The target is a subtilisin inhibitor from Kutzneria, possibly a single domain of that protein, and the binder is a nanobody of 117 residues. All structures and binding effects described here are computed, and none has been measured.

Target sequence: MVGRPAGAVQLAVGQSFTEYVQLTAVTGTGDREQKRARSLWCDPVGGDHPHGEAACRDIAFANGDFARLPGDSRKGVCGAGSELYDPVTVSATGVWERVTVDYQQTFENQCKLRVRTGLVFDL

Starting nanobody: QVQLVESGGGLVQAGDSLRLSCAASGRSTSPPVMGWFRQAPGKERERVASIFWDGGGTDYADSVKGRFTISRDNAKRTLYLQMNTLKPEDTAVYYCAAGDLLGNTYWGQGTQVTVSS

Here is the predicted structure of the unmutated complex.
Amino acid sequence: MVGRPAGAVQLAVGQSFTEYVQLTAVTGTGDREQKRARSLWCDPVGGDHPHGEAACRDIAFANGDFARLPGDSRKGVCGAGSELYDPVTVSATGVWERVTVDYQQTFENQCKLRVRTGLVFDL
Amino acid sequence: QVQLVESGGGLVQAGDSLRLSCAASGRSTSPPVMGWFRQAPGKERERVASIFWDGGGTDYADSVKGRFTISRDNAKRTLYLQMNTLKPEDTAVYYCAAGDLLGNTYWGQGTQVTVSS
């Protein structure tokens, strides 16, 4: 039917659900566990992520591969003063350009998280 | 795999309110993201409002912020769009949509909303 490509521009042109993720960060243990969660839509940017524009740019740079986020290398702050073990586990679940995103990683502390993930998990 | 049926459209005057409903049925019981899109004559389909599966994350197009509210009743498997302070520019066919975690988007048939001056 509309696969005939005269129709290729009709409803196929326009916004749909192609780039969205739920992001979480969990710190603490037991009854001191704390979780933050944000929703992020890209193309167009939306949701309640505090750094949505920057996060979407970085995810796009990594082509949706959260293990390859560019991070923030200007932060040389993960020295001796910031080596406290205060782990944070982050996750991303959703879709990027019709491919499932299912990412989880634990970092030793917030500084290591920032260096590796930039603003994407600054929730 | 999910079927979506919109209702509640109609002809109203500028300044009026209208509530759209979208009933979801089928084998899937809880799509992770749902939303409302609209398409006016001669324009591309645009996102109006979106809601994430637990009702925690919502998003709105700038043109409707403060006037429209998206909500979801999981027990009734129904998505709502409350549209207040309607303007002629809101005239469009409104579509309910659901996105799964496999990247598929499911669309309803659409319901016409016409706002006269």

The site spans target strands at Tyr20 to Gln22 and Ser39 to Cys42, together with loops that include Val13 to Phe17, Asp43 to Gly47, and Arg98. The nanobody meets it with its three variable loops (CDR1, CDR2 and CDR3) and part of its framework. Numbering is sequential along each chain and follows no antibody scheme. Each mutant is compared with the parent sequence, the best design up to that point.

## Position 52

Mutating phenylalanine 52 to leucine in CDR2 gives a large predicted loss, and the parent sequence is kept. The phenylalanine ring lies against target Tyr20, Val21, Gln22, Ser39 and Trp41, whereas the mutant has no reliable modelled pose. Leucine is hydrophobic too, so the ring's broad, flat shape probably matters.

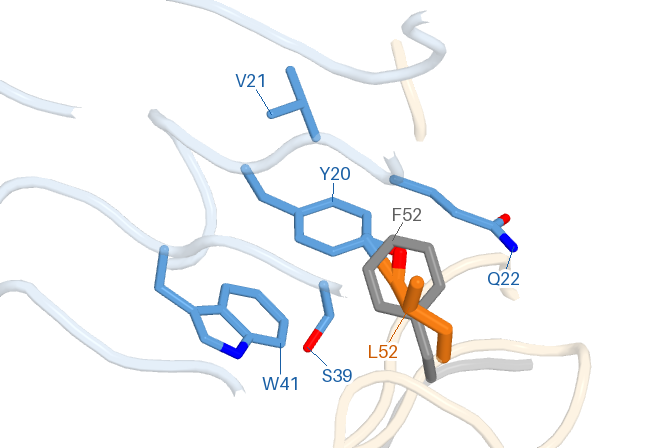
Phenylalanine 52 to leucine, with the old side chain in gray, the new one in orange, and target residues including Tyr20, Gln22 and Trp41 in blue. These views use one predicted model apiece and draw its polar contacts as dashes; a bond that most other predictions lack is treated as absent in the text.

## Position 29

Threonine 29 to glycine, in CDR1, comes out far ahead in the prediction and is carried forward. Neither residue makes lasting contact with the target, and binder Trp53 stops resting on target Gln22. The contacts do not explain the gain, although glycine's wider range of backbone angles may ease the loop's fit.

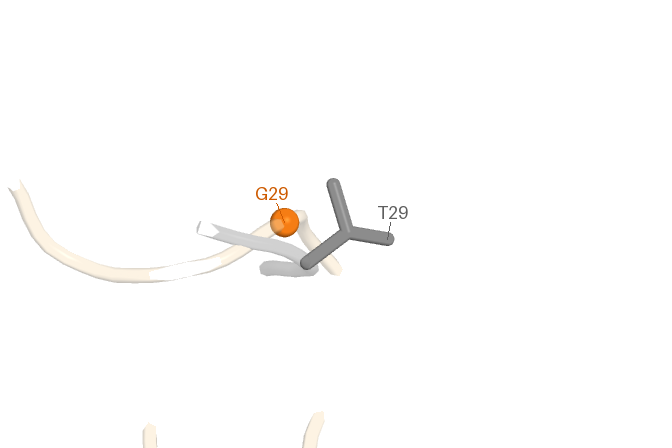
Threonine 29 to glycine, with no target residue near enough to show.

## Positions 35 and 52

Combining glycine 35 to aspartate in CDR1 with phenylalanine 52 to isoleucine is predicted to impair binding severely, and the pair is dropped. Gly35 only grazes target Phe17 in the parent sequence, and the mutant cannot be placed with confidence. Either a charge near that hydrophobic ring or the loss of the ring at 52 could be responsible.

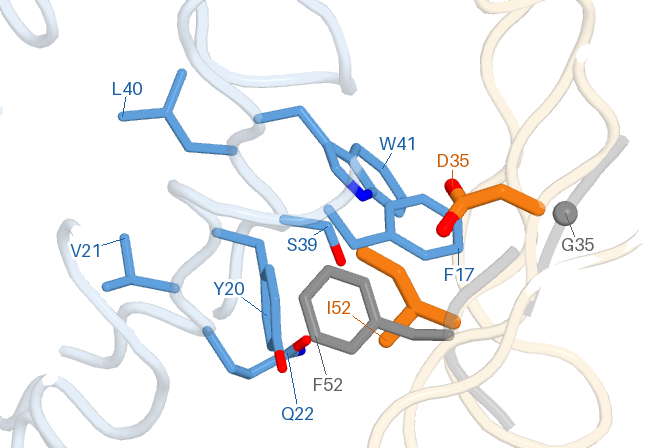
Glycine 35 to aspartate and phenylalanine 52 to isoleucine, overlaid on the parent pose near target Phe17, Tyr20 and Trp41.

## Position 35

Glycine 35 to methionine underperforms by a wide margin in silico and is not retained. No dependable complex emerges. Since an uncharged side chain also fares badly, the likely problem is lack of room, either beside target Phe17 or within the nanobody itself.

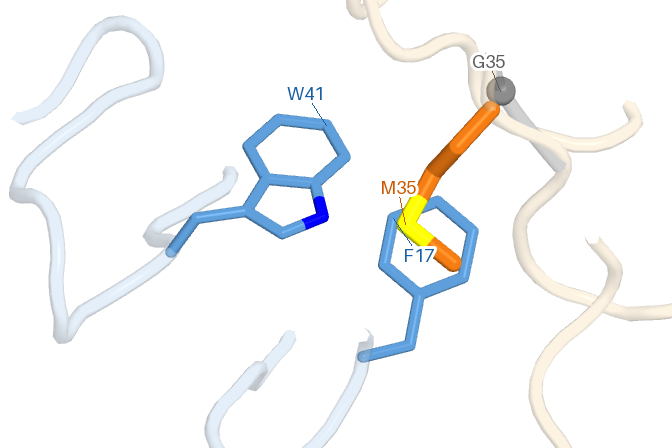
Glycine 35 to methionine, overlaid on the parent pose beside target Phe17 and Trp41.

## Positions 52, 102 and 105

Phenylalanine 52 to asparagine, with leucine 102 to glutamine and threonine 105 to histidine in CDR3, falls far behind in the prediction and is discarded. In the parent sequence, Leu102 brushes target Arg98 and Thr100, while Thr105 hydrogen-bonds to the backbone of target Phe17. The mutant's pose is uncertain. Losing the ring at 52 could suffice, but the effects are not separated.

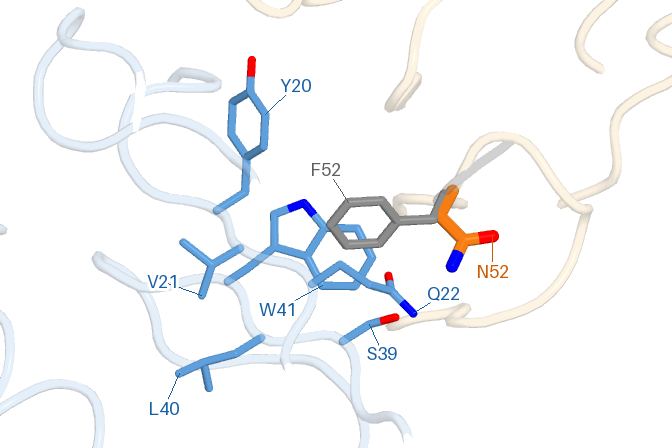
Phenylalanine 52 to asparagine, overlaid on the parent pose near target Tyr20, Gln22 and Trp41.

## Positions 50, 56 and 100

A large predicted loss follows serine 50 to glycine and glycine 56 to arginine in CDR2, made with aspartate 100 to leucine in CDR3. The parent sequence stands. Its Ser50 sits against target Phe17 and Trp41, Gly56 skims Gln22 and Ser39, and the Asp100 backbone hydrogen-bonds to Tyr20. The mutant lacks a credible pose, and lost packing, added bulk or altered charge could each contribute.

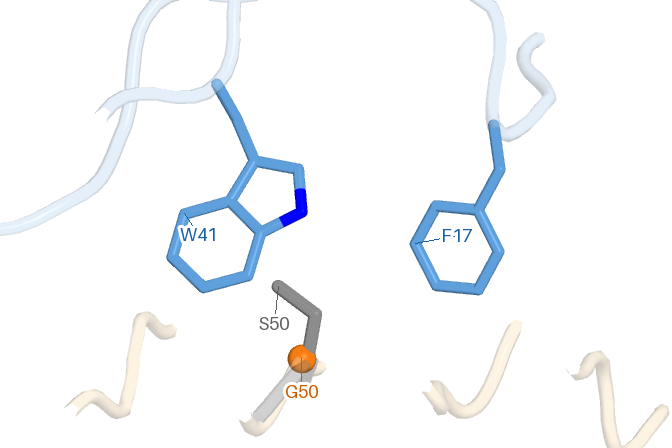
Serine 50 to glycine, overlaid on the parent pose beside target Phe17 and Trp41.

## Positions 52 and 105

Phenylalanine 52 to tryptophan with threonine 105 to asparagine is predicted to improve binding, and this mutant becomes the parent sequence. Trp52 covers the same target residues as phenylalanine, consistent with a patch that accepts a large aromatic ring. Asn105 keeps the hydrogen bond to the target Phe17 backbone and also packs against that residue. Either mutation, or both, may supply the gain.

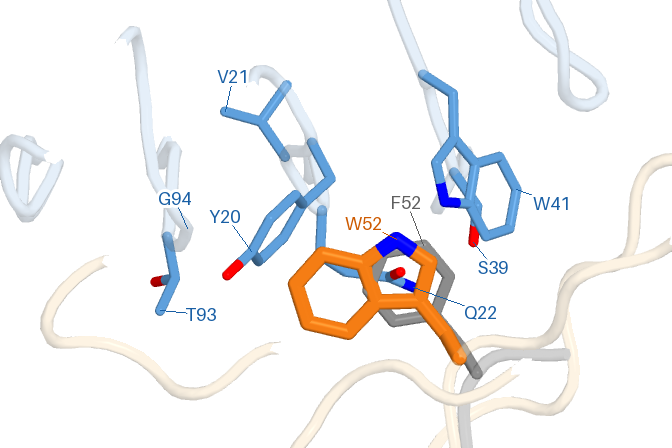
Phenylalanine 52 to tryptophan, near target Tyr20, Val21, Gln22, Ser39 and Trp41.

## Position 59

Aspartate 59 to phenylalanine, in CDR2, is expected to hurt considerably and is left out. Asp59 nestles against target Trp41, Gly46 and Gly47 and hydrogen-bonds to the Gly47 backbone. Phenylalanine cannot make that bond and lies on Pro44 and Gly46 instead. Binder Arg47 also loses its hold on target Trp41 and Pro44. New hydrogen bonds from binder Arg47 to target Ser16 and from binder Thr58 to target Gly47 apparently do not compensate.

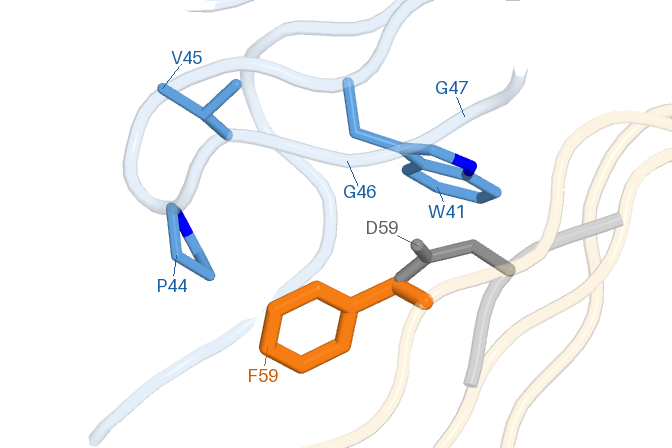
Aspartate 59 to phenylalanine, beside target Trp41, Pro44, Gly46 and Gly47.

## Positions 100 and 103

Aspartate 100 to threonine with glycine 103 to threonine, both in CDR3, comes out far behind in the prediction and is set aside. The original residues use their backbones to hydrogen-bond to target Tyr20 and Arg98, respectively. The mutant finds no convincing pose. Threonine branches close to the backbone and may disfavor the loop shape these bonds need.

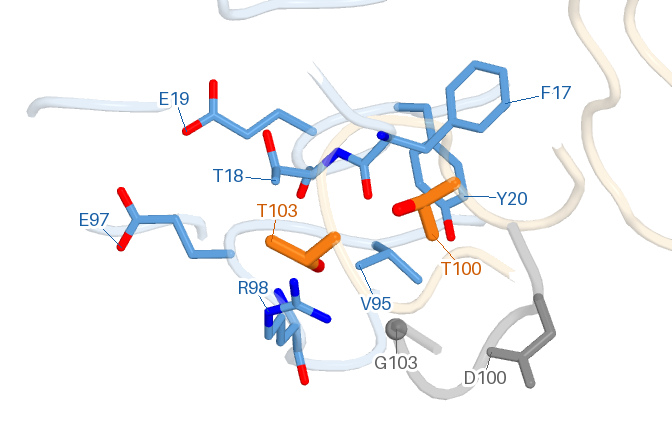
Aspartate 100 and glycine 103 to threonine, overlaid on the parent pose near target Tyr20 and Arg98.

## Position 51

Isoleucine 51 to phenylalanine, in CDR2, leaves predicted binding essentially unchanged, so isoleucine stays. Both side chains make only marginal contact with target Trp41, which suggests that the ring adds little useful surface here.

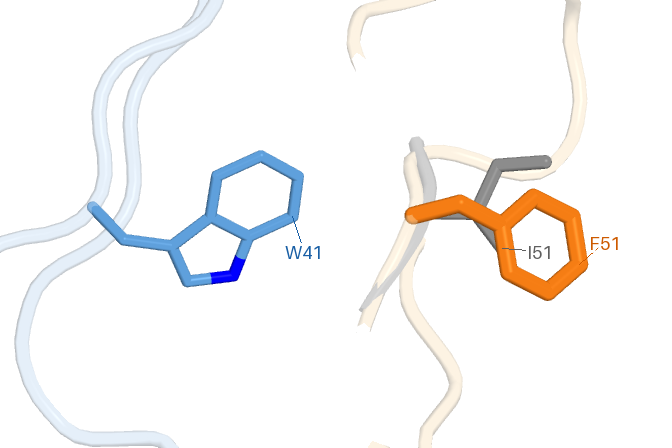
Isoleucine 51 to phenylalanine, near target Trp41.

## Positions 57 and 59

Glycine 57 to histidine with aspartate 59 to tyrosine, both in CDR2, underperforms badly in silico and is not adopted. Gly57 lightly touches target Ser39 and Trp41, and His57 makes only glancing contacts, including Gln22, Ser39 and Asp48. Tyr59 rests on Trp41 and Gly46 but lacks the bond to Gly47. Binder Arg47 shifts from target Pro44 toward Ser16 and Phe17. The resemblance to the Phe59 mutant points to position 59, although histidine may contribute.

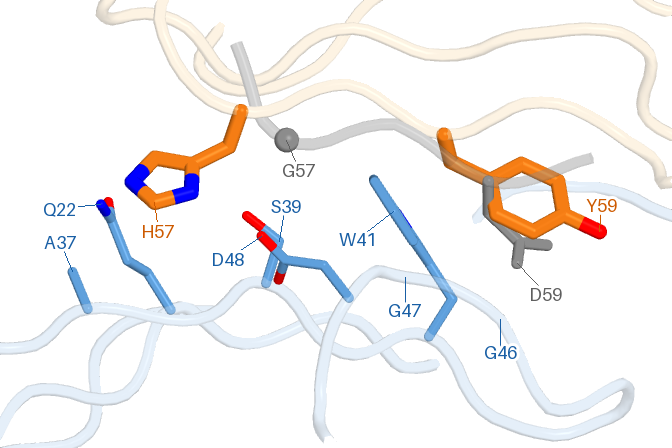
Glycine 57 to histidine and aspartate 59 to tyrosine, near target Ser39, Trp41, Gly46 and Gly47.

## Positions 28, 52 and 105

Serine 28 to threonine in CDR1, tryptophan 52 to phenylalanine and asparagine 105 to threonine together give a predicted loss, leaving the parent sequence in place. Position 28 has no persistent target contact in either form, and Phe52 covers the same patch as tryptophan. Thr105 keeps the bond to target Phe17 but packs against Ser16 instead. Undoing the earlier pair of mutations plausibly explains the result, though Thr28 is not tested alone.

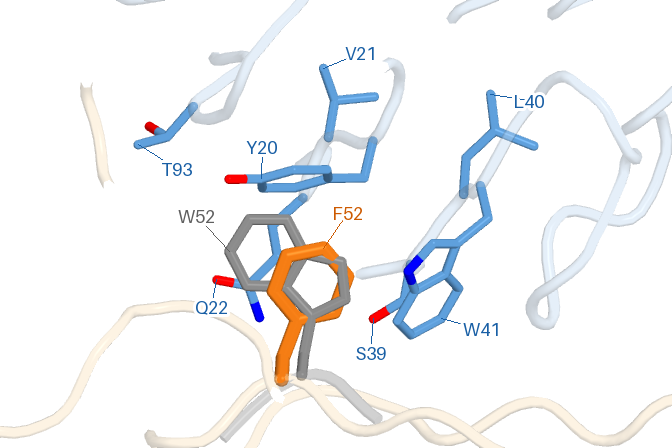
Tryptophan 52 to phenylalanine, near target Tyr20, Gln22, Ser39 and Trp41.

## Positions 32, 52 and 102

Proline 32 to isoleucine in CDR1, with tryptophan 52 to phenylalanine and leucine 102 to arginine, outperforms the parent sequence in silico and replaces it. Pro32 has no regular target contact, whereas Ile32 lays its hydrophobic side chain against target Tyr20. Phe52 retains the contacts of tryptophan, and Arg102, like leucine, only skirts target Val95, Arg98 and Thr100. Binder Arg47 gains packing against target Phe17. The Tyr20 contact is a plausible source of the gain, but no mutant isolates it.

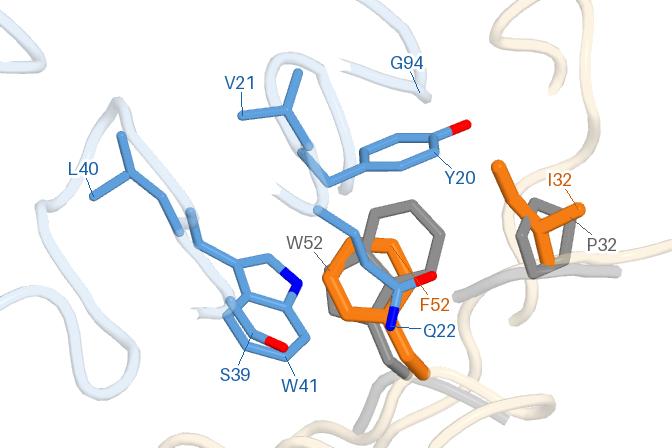
Proline 32 to isoleucine and tryptophan 52 to phenylalanine, near target Tyr20, Gln22 and Trp41.

## Positions 97, 99 and 100

Alanine 97 to glycine, glycine 99 to valine and aspartate 100 to asparagine, all in CDR3, are together expected to hurt greatly and are not kept. Ala97 touches target Phe17, Gly99 lies at the edge of Phe17 and Tyr20, and the Asp100 backbone bonds to Tyr20. The mutant's placement is unresolved. Removing a methyl group at 97 while adding bulk at 99 may spoil a close fit, and the lost charge could also matter.

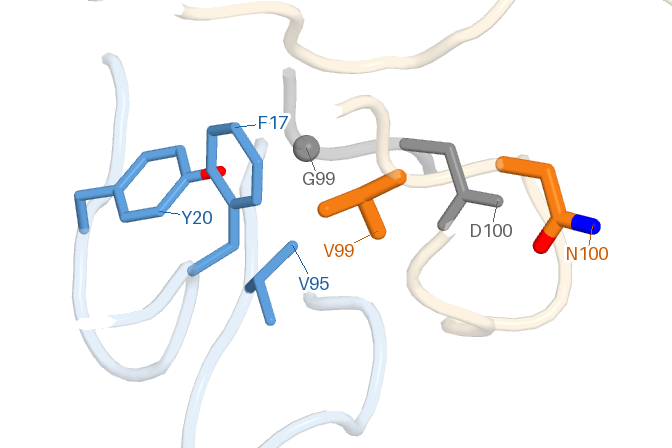
Glycine 99 to valine and aspartate 100 to asparagine, overlaid on the parent pose near target Phe17, Tyr20 and Val95.

## Position 32

Isoleucine 32 to valine comes out about level in the prediction, and the parent sequence keeps isoleucine. Valine still reaches target Tyr20, so the shorter branched side chain appears sufficient.

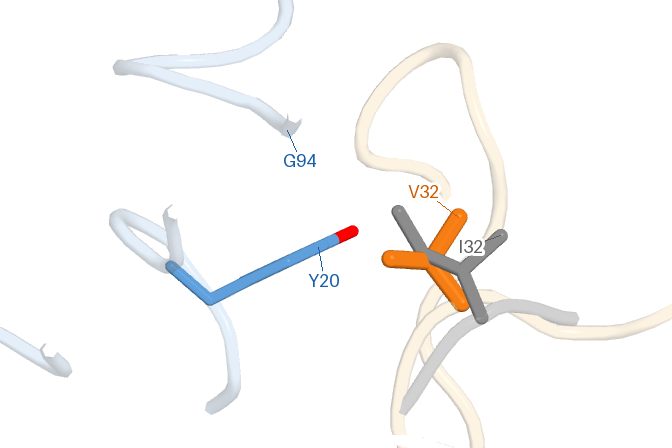
Isoleucine 32 to valine, near target Tyr20 and Gly94.

## Position 52

Phenylalanine 52 to aspartate is predicted to impair binding sharply and is not carried forward. Asp52 hydrogen-bonds to target Tyr20 and Gln22 and still touches Tyr20, but gives up Val21, Ser39 and Trp41. Binder Trp53 regains target Gln22, while binder Ile32, Arg47 and Asp59 lose packing against target Tyr20, Phe17 and Gly47, respectively. The new polar bonds seem a poor substitute for a ring spanning the strands.

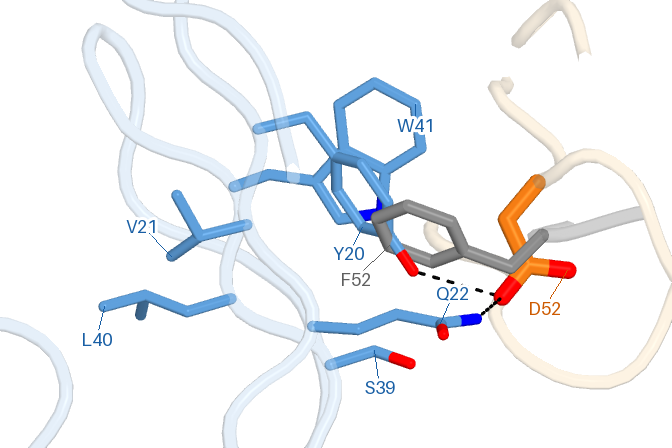
Phenylalanine 52 to aspartate, near target Tyr20, Gln22, Ser39 and Trp41.

## Position 105

Asparagine 105 to histidine produces a large predicted loss, so asparagine remains. His105 preserves the backbone bond and packing at target Phe17, and adds a hydrogen bond to Ser16 and contact with Thr18. Binder Arg47, however, no longer packs against Phe17. These contacts do not readily explain so large a loss, though the bulkier ring may shift the fit.

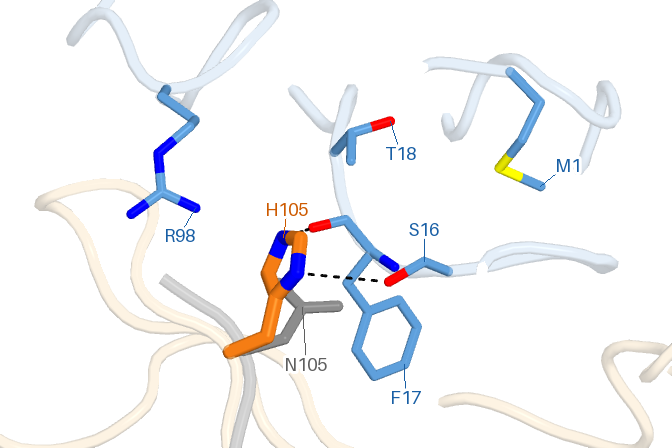
Asparagine 105 to histidine, near target Ser16, Phe17 and Thr18.

## The resulting design

The best design carries threonine 29 to glycine, proline 32 to isoleucine, leucine 102 to arginine and threonine 105 to asparagine. It comes out far ahead of the starting nanobody in the prediction, with a confidently modelled interface.

Final nanobody: QVQLVESGGGLVQAGDSLRLSCAASGRSGSPIVMGWFRQAPGKERERVASIFWDGGGTDYADSVKGRFTISRDNAKRTLYLQMNTLKPEDTAVYYCAAGDLRGNNYWGQGTQVTVSS

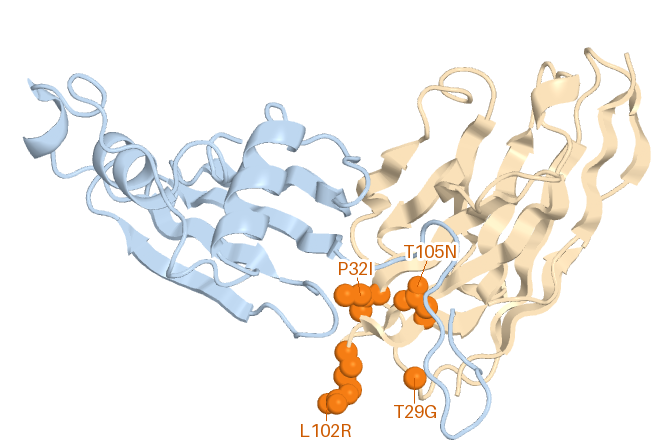
The final complex, with the target in pale blue, the binder in pale orange and side chains that differ from the start as orange spheres.

## What the predictions favor

The modelled interface centers on target Phe17, Tyr20 and Trp41. Binder Val33, Phe37, Ser50 and Ala97 pack around Phe17, while framework Arg45 and Arg47 hydrogen-bond to target Gln15. The predictions favor an aromatic ring at binder position 52, either phenylalanine or tryptophan, across the strands bearing Tyr20 and Trp41. They favor Asp59 bonding to the target Gly47 backbone and a compact polar residue at 105, asparagine in the best design, bonding to the Phe17 backbone. Isoleucine and valine serve about equally at 32 against Tyr20, and glycine is preferred at 29 despite making no steady contact.

The predictions argue against non-aromatic residues at 52, a side chain at 35, an aromatic ring at 59 and histidine at 105. Binder Gly99, Asp100 and Gly103 are also best left alone, although they are changed only in combination with other mutations.